Side-chain swaps in a nanobody designed against cytidine deaminase

The target is a cytidine deaminase from Bacillota: MDREALIEAAKQAREKAYVPYSKFQVGAALLTTNGKVIQGCNVENASYGLTNCAERTALFKAISDGESTFAAMAVIGDTEEPISPCGACRQVMVELCPPDMPVILTNLKGDVTETTVKALLPGAFDKEDLAYDRTDQT

The starting nanobody, numbered sequentially along its chain, is: EVQLQASGGGLVQAGGSLRLSCAASRSLSSLGYMGWYRQAPGKQRELVASITSGGFTIYPDSVKGRFAISRDNAENTVYLQMNSLKPEDTAVYYCNTLNSRNRYFWGQGTQVTVSS

Folding the sequences together gives this model.
């Protein structure tokens, strides 16, 4: 199993997206350190703030299933350039994923951007900084 | 606590091959994940290869088809076979694993220098 298998899992997840408002389907596949692949797709809501992205769907599902250590994630959408995760998804990745974890962003044309969790949210607090800064200001 | 010891670096001509080794102080089957990263001067550390306990491998496009990661559980060792080396592969190479708190644990680096 390789990177292309992870991308294919994300592509399959994308087909299940619930997107009646935007019609924009996104899929994600999260690889655990023991080799499991956990899929997610975006799930929209008429109340915009309740929409959940594919990346967060995969991460929340993994955590609730008892998986806590992650090796890679792939994200796919029907975009001209490889898809870009939204800010909320980047912040959740910073919380739950190690900073150098590869994040593979792609589109349906086979274009790939290889990046990391920390590169997606440069200058964000990491877990170590947040732990030490918890005693800071209110 | 696991200890990781990377070795096998050196000077090699472009087009050549090199095999890096990462010896673990604990059974590899208990570690789940092993990875190789590299860092050139002035650049961020980047993934070169990773392997899960089930054999799932990840390679970036920059090394795909040239590098191969493998694990030998009997020897508690992970290897990185590097073929068709280019000057841009020059870097310090590190092996790592993930601990139970989803944090990377890094071994010492080994220098790889590819001359033109």
């Amino acid at each position: 199993m390789d990177r292309e298998a992870l991308i294919e899992a994300a592509k399959q997840a994308r087909e299940k997206a619930y997107v009646p408002y935007s019609k924009f389907q996104v899929g994600a596949a999260l690889l655990t350190t023991n080799g499991k692949v956990i899929q997610g797709c975006n799930v929209e809501n008429a109340s915009y703030g309740l929409t959940n992205c594919a990346e967060r769907t995969a991460l929340f599902k993994a955590i609730s299933d008892g998986e806590s250590t992650f090796a890679a994630m792939a994200v796919i959408g029907d975009t001209e350039e490889p898809i870009s995760p939204c800010g909320a998804c980047r912040q959740v990745m910073v919380e739950l994923c190690p900073p150098d974890m590869p994040v593979i962003l792609t589109n349906l044309k086979g274009d790939v951007t290889e990046t990391t969790v920390k590169a997606l949210l440069p200058g964000a607090f990491d877990k170590e900084d947040l732990a030490y800064d918890r005693t800071d200001q209110t | 606590e696991v200890q990781l010891q990377a070795s096998g670096g050196g000077l090699v001509q472009a087009g050549g091959s090199l095999r890096l080794s990462c010896a673990a102080s604990r059974s590899l089957s208990s570690l789940g994940y092993m990875g190789w990263y590299r860092q050139a001067p002035g650049k961020q550390r980047e993934l070169v290869a990773s392997i899960t306990s089930g054999g799932f491998t990840i390679y970036p496009d920059s090394v795909k088809g040239r590098f191969a990661i493998s694990r030998d559980n009997a020897e508690n060792t992970v290897y990185l076979q590097m073929n068709s080396l280019k000057p841009e592969d020059t870097a310090v190479y590190y092996c790592n694993t993930l601990n139970s708190r989803n944090r990377y644990f890094w071994g010492q680096g080994t220098q790889v220098t590819v001359s033109s």

All structures and binding effects described here come from computer prediction, not from experiment.

The first mutant combines Thr52→Ile in CDR2 with Arg103→Ala in CDR3, and it scores below the starting design. Thr52 rests against the target's Leu31, Thr33 and Gly35, whereas isoleucine reaches only Leu31 and Thr33. Alanine gives up the arginine's contact with the target's Glu128, and the binder's Ile58 loses its hold on the target's Arg3, Leu31 and Ala72. Either swap could be responsible. The starting design remains the current lead, on which each new mutant is built.

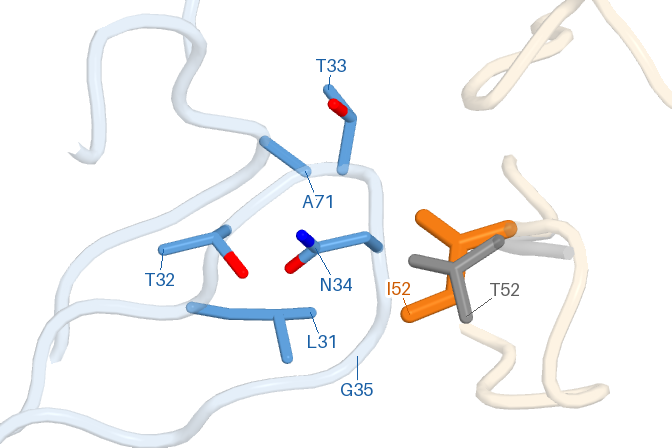
Thr52→Ile beside the target's Leu31, Thr33 and Gly35, with the old side chain in gray, the new one in orange and target residues in blue. Here and below, any dashes link polar atoms that lie close in one sampled model; the text follows the consensus of the predictions, so the two can differ.

Tyr33→Asn in CDR1, paired with Leu98→Ile in CDR3, is predicted to diminish binding sharply. In the lead, Tyr33 lies against the target's Thr33 and Ala71, and Leu98 against its Thr33 and Pro98. The mutant has no reliable docked structure, so its contacts cannot be read. Losing the broad aromatic ring and moving the leucine's branch toward the backbone may both loosen the fit around the target's Thr33.

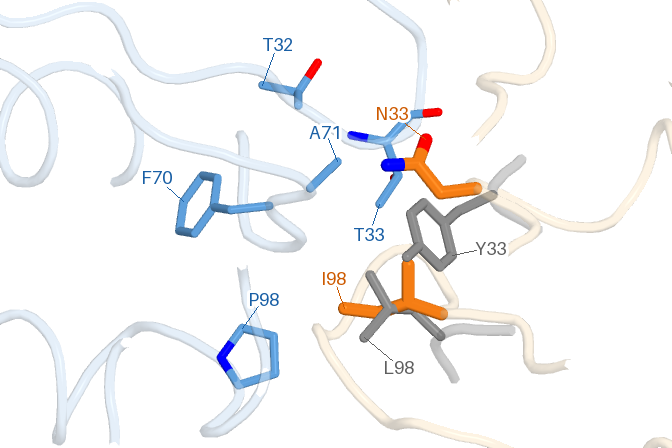
Tyr33→Asn and Leu98→Ile, overlaid on the lead's pose near the target's Thr33, Ala71 and Pro98.

With Ser53→Arg and Gly54→Leu, the nanobody scores far below the lead. These small CDR2 residues only graze the target, the serine at Thr33 and Asn34 and the glycine at Asn34. The model cannot place the mutant with confidence. Light contact need not mean spare room, and two bulky side chains may crowd this loop or change its shape.

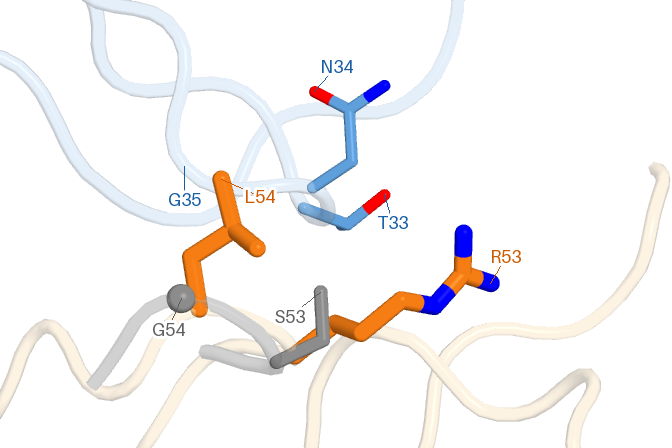
Ser53→Arg and Gly54→Leu near the target's Thr33, Asn34 and Gly35.

The next mutant carries Phe56→Tyr in CDR2 and Ser100→Ala in CDR3, and predicted binding falls steeply. Phe56 nestles among the target's Met1, Asp2, Leu6, Leu31 and Val37, while Ser100 just brushes the target's Thr69. No dependable binding arrangement emerges. Tyrosine's hydroxyl may be hard to accommodate in a largely hydrophobic patch, although the serine swap cannot be ruled out.

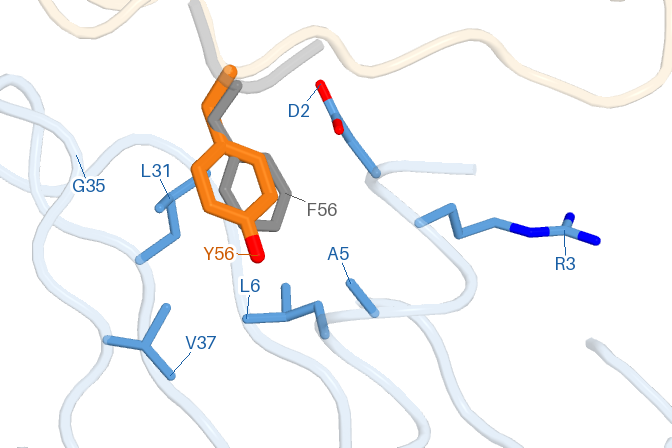
Phe56→Tyr among the target's Asp2, Leu6, Leu31 and Val37.

Phe56→Met together with Tyr104→Val also scores far below the lead. The original Tyr104, in CDR3, lies against the target's Pro98 and Asp100 and hydrogen-bonds to the backbone of its Met101. Valine can supply neither that bond nor the same reach, and methionine is hydrophobic but lacks phenylalanine's flat, rigid face. Either loss could explain why the mutant's position on the target is uncertain.

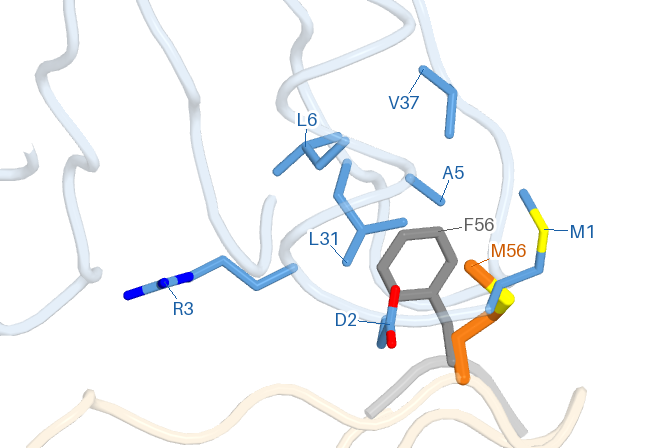
Phe56→Met, overlaid on the lead's pose near the target's Met1, Leu6, Leu31 and Val37.

Combining Phe56→Thr with Tyr104→Phe is predicted to diminish binding greatly. Position 104 keeps its ring but loses the hydroxyl that presumably bonds to the target's Met101, and threonine is probably too short to cover the target's Leu6 and Leu31. With no trustworthy complex and both positions changed, the value of the hydroxyl alone remains unknown.

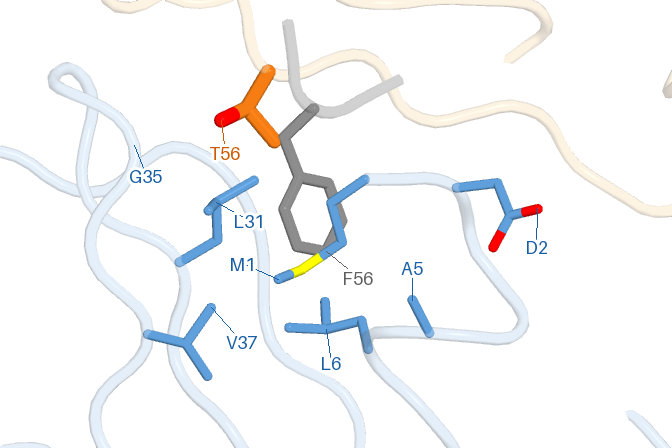
Phe56→Thr near the target's Met1, Leu6, Leu31 and Val37.

A mutant with Thr52→Tyr and Tyr59→Lys, both in CDR2, scores far below the lead. Thr52 sits close against the target's Leu31, Thr33 and Gly35, where a large ring may not fit. Tyr59 only skims the target's Arg3 and Glu114, so a lysine there would meet both like and opposite charges. The docking is too uncertain to show which matters.

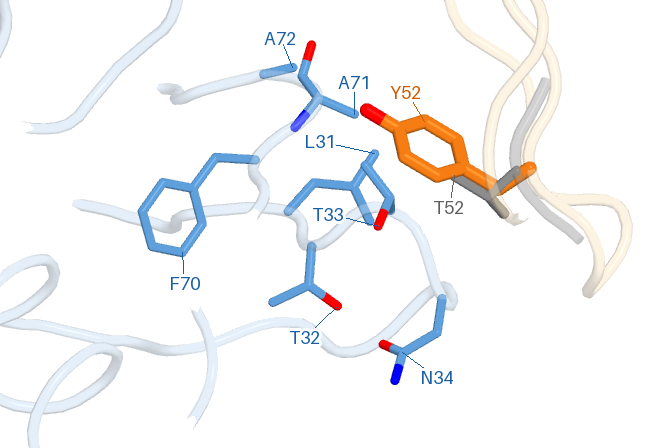
Thr52→Tyr, overlaid on the lead's pose near the target's Leu31, Thr33 and Ala71.

Gly32→Ala in CDR1 and Gly54→Ile in CDR2 together are predicted to diminish binding severely. The two glycines make only glancing contact, with the target's Thr33 and Asn34 respectively, and the mutant finds no convincing placement. Those contacts explain little. Glycine can adopt backbone angles that are awkward for alanine and especially for isoleucine, so loop strain is one possibility.

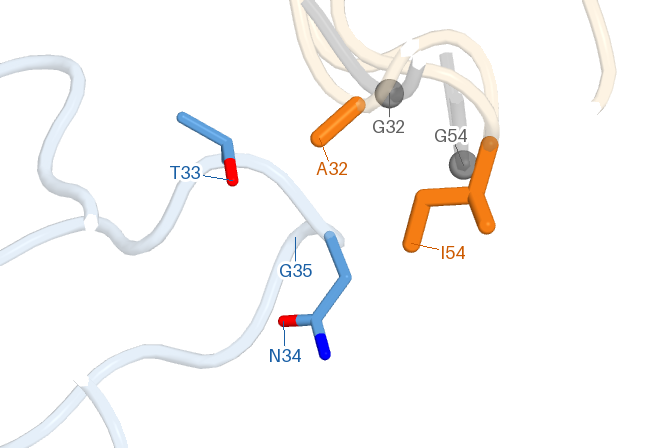
Gly54→Ile and Gly32→Ala, overlaid on the lead's pose near the target's Thr33, Asn34 and Gly35.

Thr52→Arg with Arg103→Lys scores far below the lead. Lysine preserves the positive charge that faces the target's Glu128, albeit with less reach. Arginine at position 52 is the more drastic change, bringing a long, charged side chain to the snug site by the target's Leu31. It is the likelier cause, but the unresolved complex cannot confirm this.

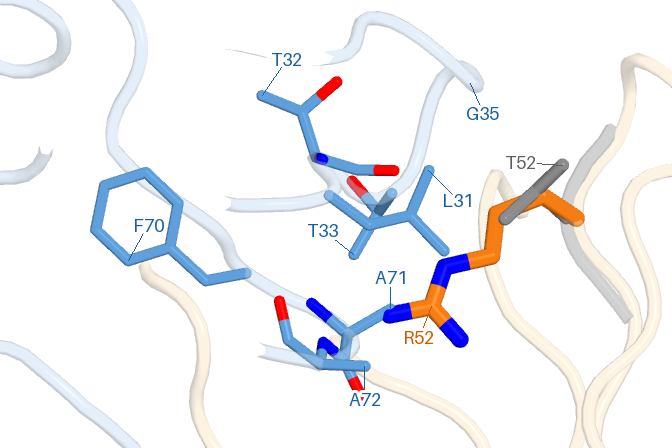
Thr52→Arg, overlaid on the lead's pose near the target's Leu31, Thr33 and Gly35.

For Phe56→Val with Tyr104→Trp, predicted binding again drops heavily. Valine would cover less of the target's Leu6 and Leu31, while tryptophan is wider than tyrosine and holds its hydrogen-bond donor in a different place, perhaps out of reach of the target's Met101. The model settles on no firm arrangement, which suggests that retaining a residue's general chemical class is not enough at one or both sites.

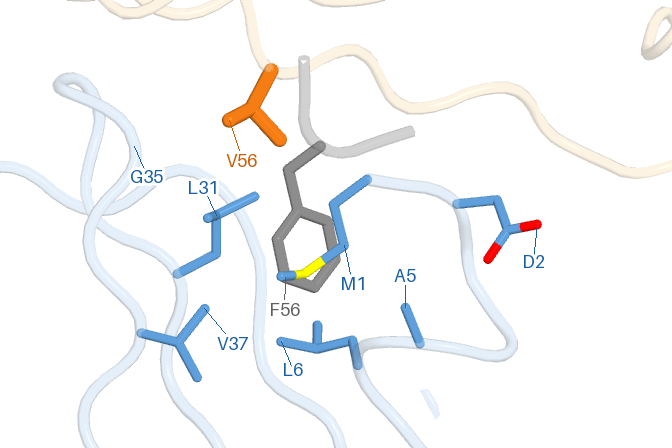
Phe56→Val near the target's Met1, Leu6, Leu31 and Val37.

Ser53→Arg, this time with Gly54→Ala, scores far below the lead. As with the earlier arginine-leucine pair, the light contacts with the target's Thr33 and Asn34 give way to an uncertain complex. A smaller residue at position 54 brings no rescue, which casts suspicion on the shared Arg53 without clearing alanine.

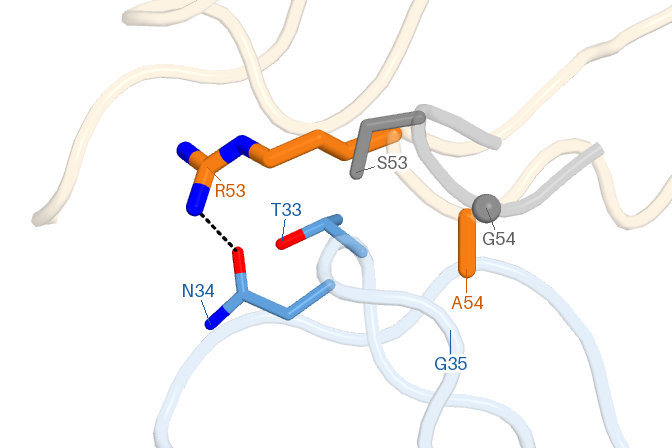
Ser53→Arg and Gly54→Ala near the target's Thr33, Asn34 and Gly35.

Ile58→Phe in CDR2 with Ser100→Asp in CDR3 scores about level with the lead. The phenylalanine leaves the target's Arg3, Leu31 and Ala72 for its Pro102 and Glu114, while the aspartate still only brushes the target's Thr69. The whole nanobody shifts. Its Ser53 gains a hydrogen bond to the backbone of the target's Thr33, and its Phe56 reaches the target's Ala72, but its Tyr33 loses the target's Ala71.

At the target's Asp100, framework Tyr37 exchanges a backbone hydrogen bond for another hydrogen bond to the same residue, and framework Arg45 loses its salt bridge. Gains and losses appear to cancel, and neither swap is kept.

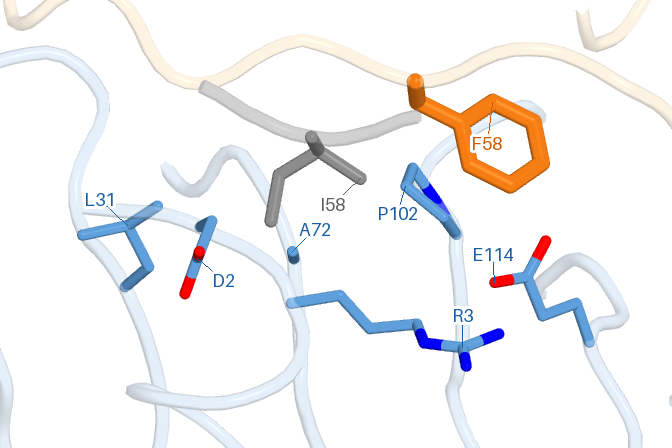
Ile58→Phe among the target's Arg3, Leu31, Ala72, Pro102 and Glu114.

Gly54→Asn with Ile58→Leu is predicted to boost binding. Where glycine only grazed the target's Asn34, asparagine settles against its Gly35. Leucine keeps contact with the target's Arg3 but lets go of its Leu31 and Ala72. Asparagine tolerates glycine-like backbone angles better than leucine, isoleucine or alanine does, so it may add contact without distorting the loop. It is the more plausible source of the gain, though neither swap is tested alone. Both are carried forward, and this mutant becomes the current lead.

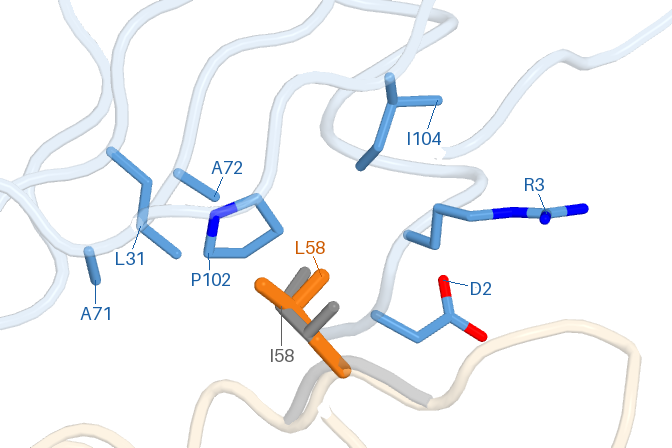
Ile58→Leu near the target's Arg3, Leu31 and Ala72.

Ser53→Trp with Tyr104→Asn scores far below the new lead. In that lead, the backbone of Ser53 hydrogen-bonds to the backbone of the target's Thr33, a close approach that tryptophan's bulk could disturb. Asparagine at position 104 is polar, but it has no ring to lay against the target's Pro98 and is probably too short to reach its Met101. The mutant cannot be docked reliably.

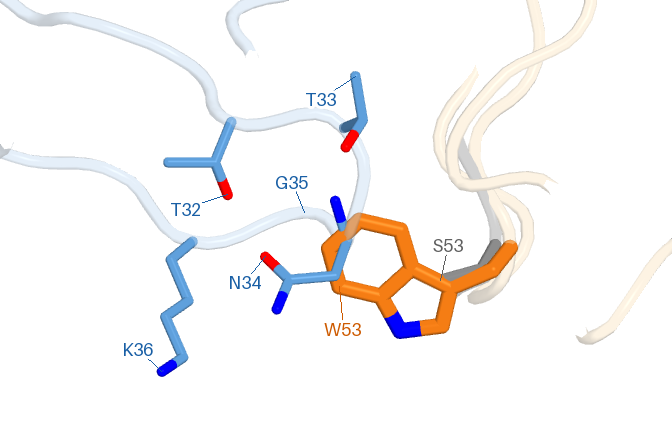
Ser53→Trp, overlaid on the lead's pose near the target's Thr33, Asn34 and Gly35.

The pair Thr52→Ser and Phe56→Arg is predicted to diminish binding markedly, leaving no well-defined complex. In the current lead, Phe56 touches the target's Met1, Asp2, Leu6 and Leu31, and Thr52 also leans on the target's Leu31. Serine removes a methyl group and arginine introduces a charge, so both swaps probably make a poorer partner for this hydrophobic surface.

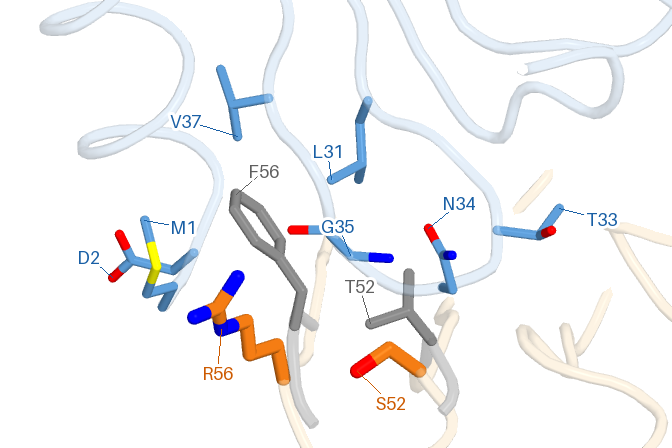
Phe56→Arg and Thr52→Ser, overlaid on the lead's pose near the target's Met1, Asp2, Leu31 and Thr33.

Thr52→Val with Leu58→Ile scores above the current lead. Valine has nearly threonine's shape, with a methyl in place of the hydroxyl, and it keeps the target's Leu31 and Thr33 while releasing Gly35. The restored Ile58 regains the target's Leu31 and Ala72 alongside Arg3. The binder's Asn54 now hydrogen-bonds to the backbone of the target's Gly35, and framework Trp106 meets the target's Asp100.

Better hydrophobic packing around the target's Leu31 is a reasonable explanation, though the swaps' separate shares are unknown. Isoleucine at position 52 also released Gly35, so that loss alone is unlikely to explain the first mutant's decline. Both swaps are kept.

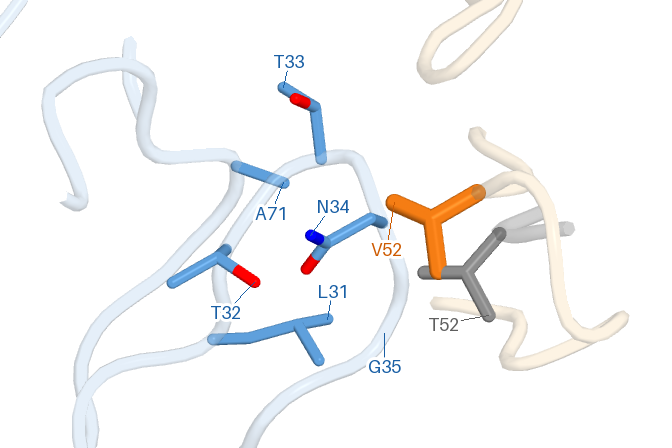
Thr52→Val beside the target's Leu31, Thr33 and Gly35.

This mutant is the best design overall. It differs from the start only by Thr52→Val and Gly54→Asn, yet it scores far above it and has a confidently predicted interface. Its sequence is: EVQLQASGGGLVQAGGSLRLSCAASRSLSSLGYMGWYRQAPGKQRELVASIVSNGFTIYPDSVKGRFAISRDNAENTVYLQMNSLKPEDTAVYYCNTLNSRNRYFWGQGTQVTVSS

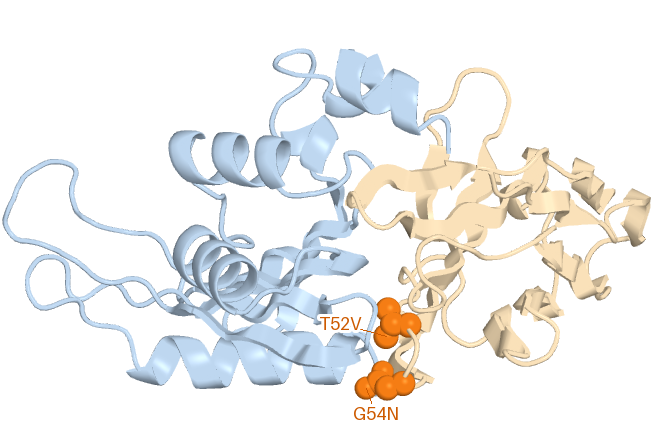
The whole final complex, with the target in pale blue, the nanobody in pale orange and the side chains at Thr52→Val and Gly54→Asn as orange spheres.

For this target, the predictions favor a closely fitted CDR2 around the target's Leu31. The binder does best with a compact, branched hydrophobic residue at position 52, phenylalanine at 56 and isoleucine at 58. Small, polar Ser53 and Asn54 supply hydrogen bonds to the target's backbone from Thr33 to Gly35.

Elsewhere, the favored design keeps Tyr33 against the target's Thr33 and Ala71, Leu98 against its Pro98, and Tyr104 positioned to bond to its Met101. The binder's Asn102 hydrogen-bonds to the backbone of the target's Ser68, Phe70 and Leu96, and framework residues Arg45, Asp61 and Lys64 form salt bridges with the target's Asp100, Arg3 and Glu4, respectively. These four binder residues are never varied, so their importance is inferred from contacts alone.

The predictions disfavor mutants with large side chains at binder positions 52 or 53, hydrophobic ones at 54, or any tested replacement of Tyr33, Phe56 or Tyr104. Since every swap comes with a partner, these are patterns across mutants rather than verdicts on single residues.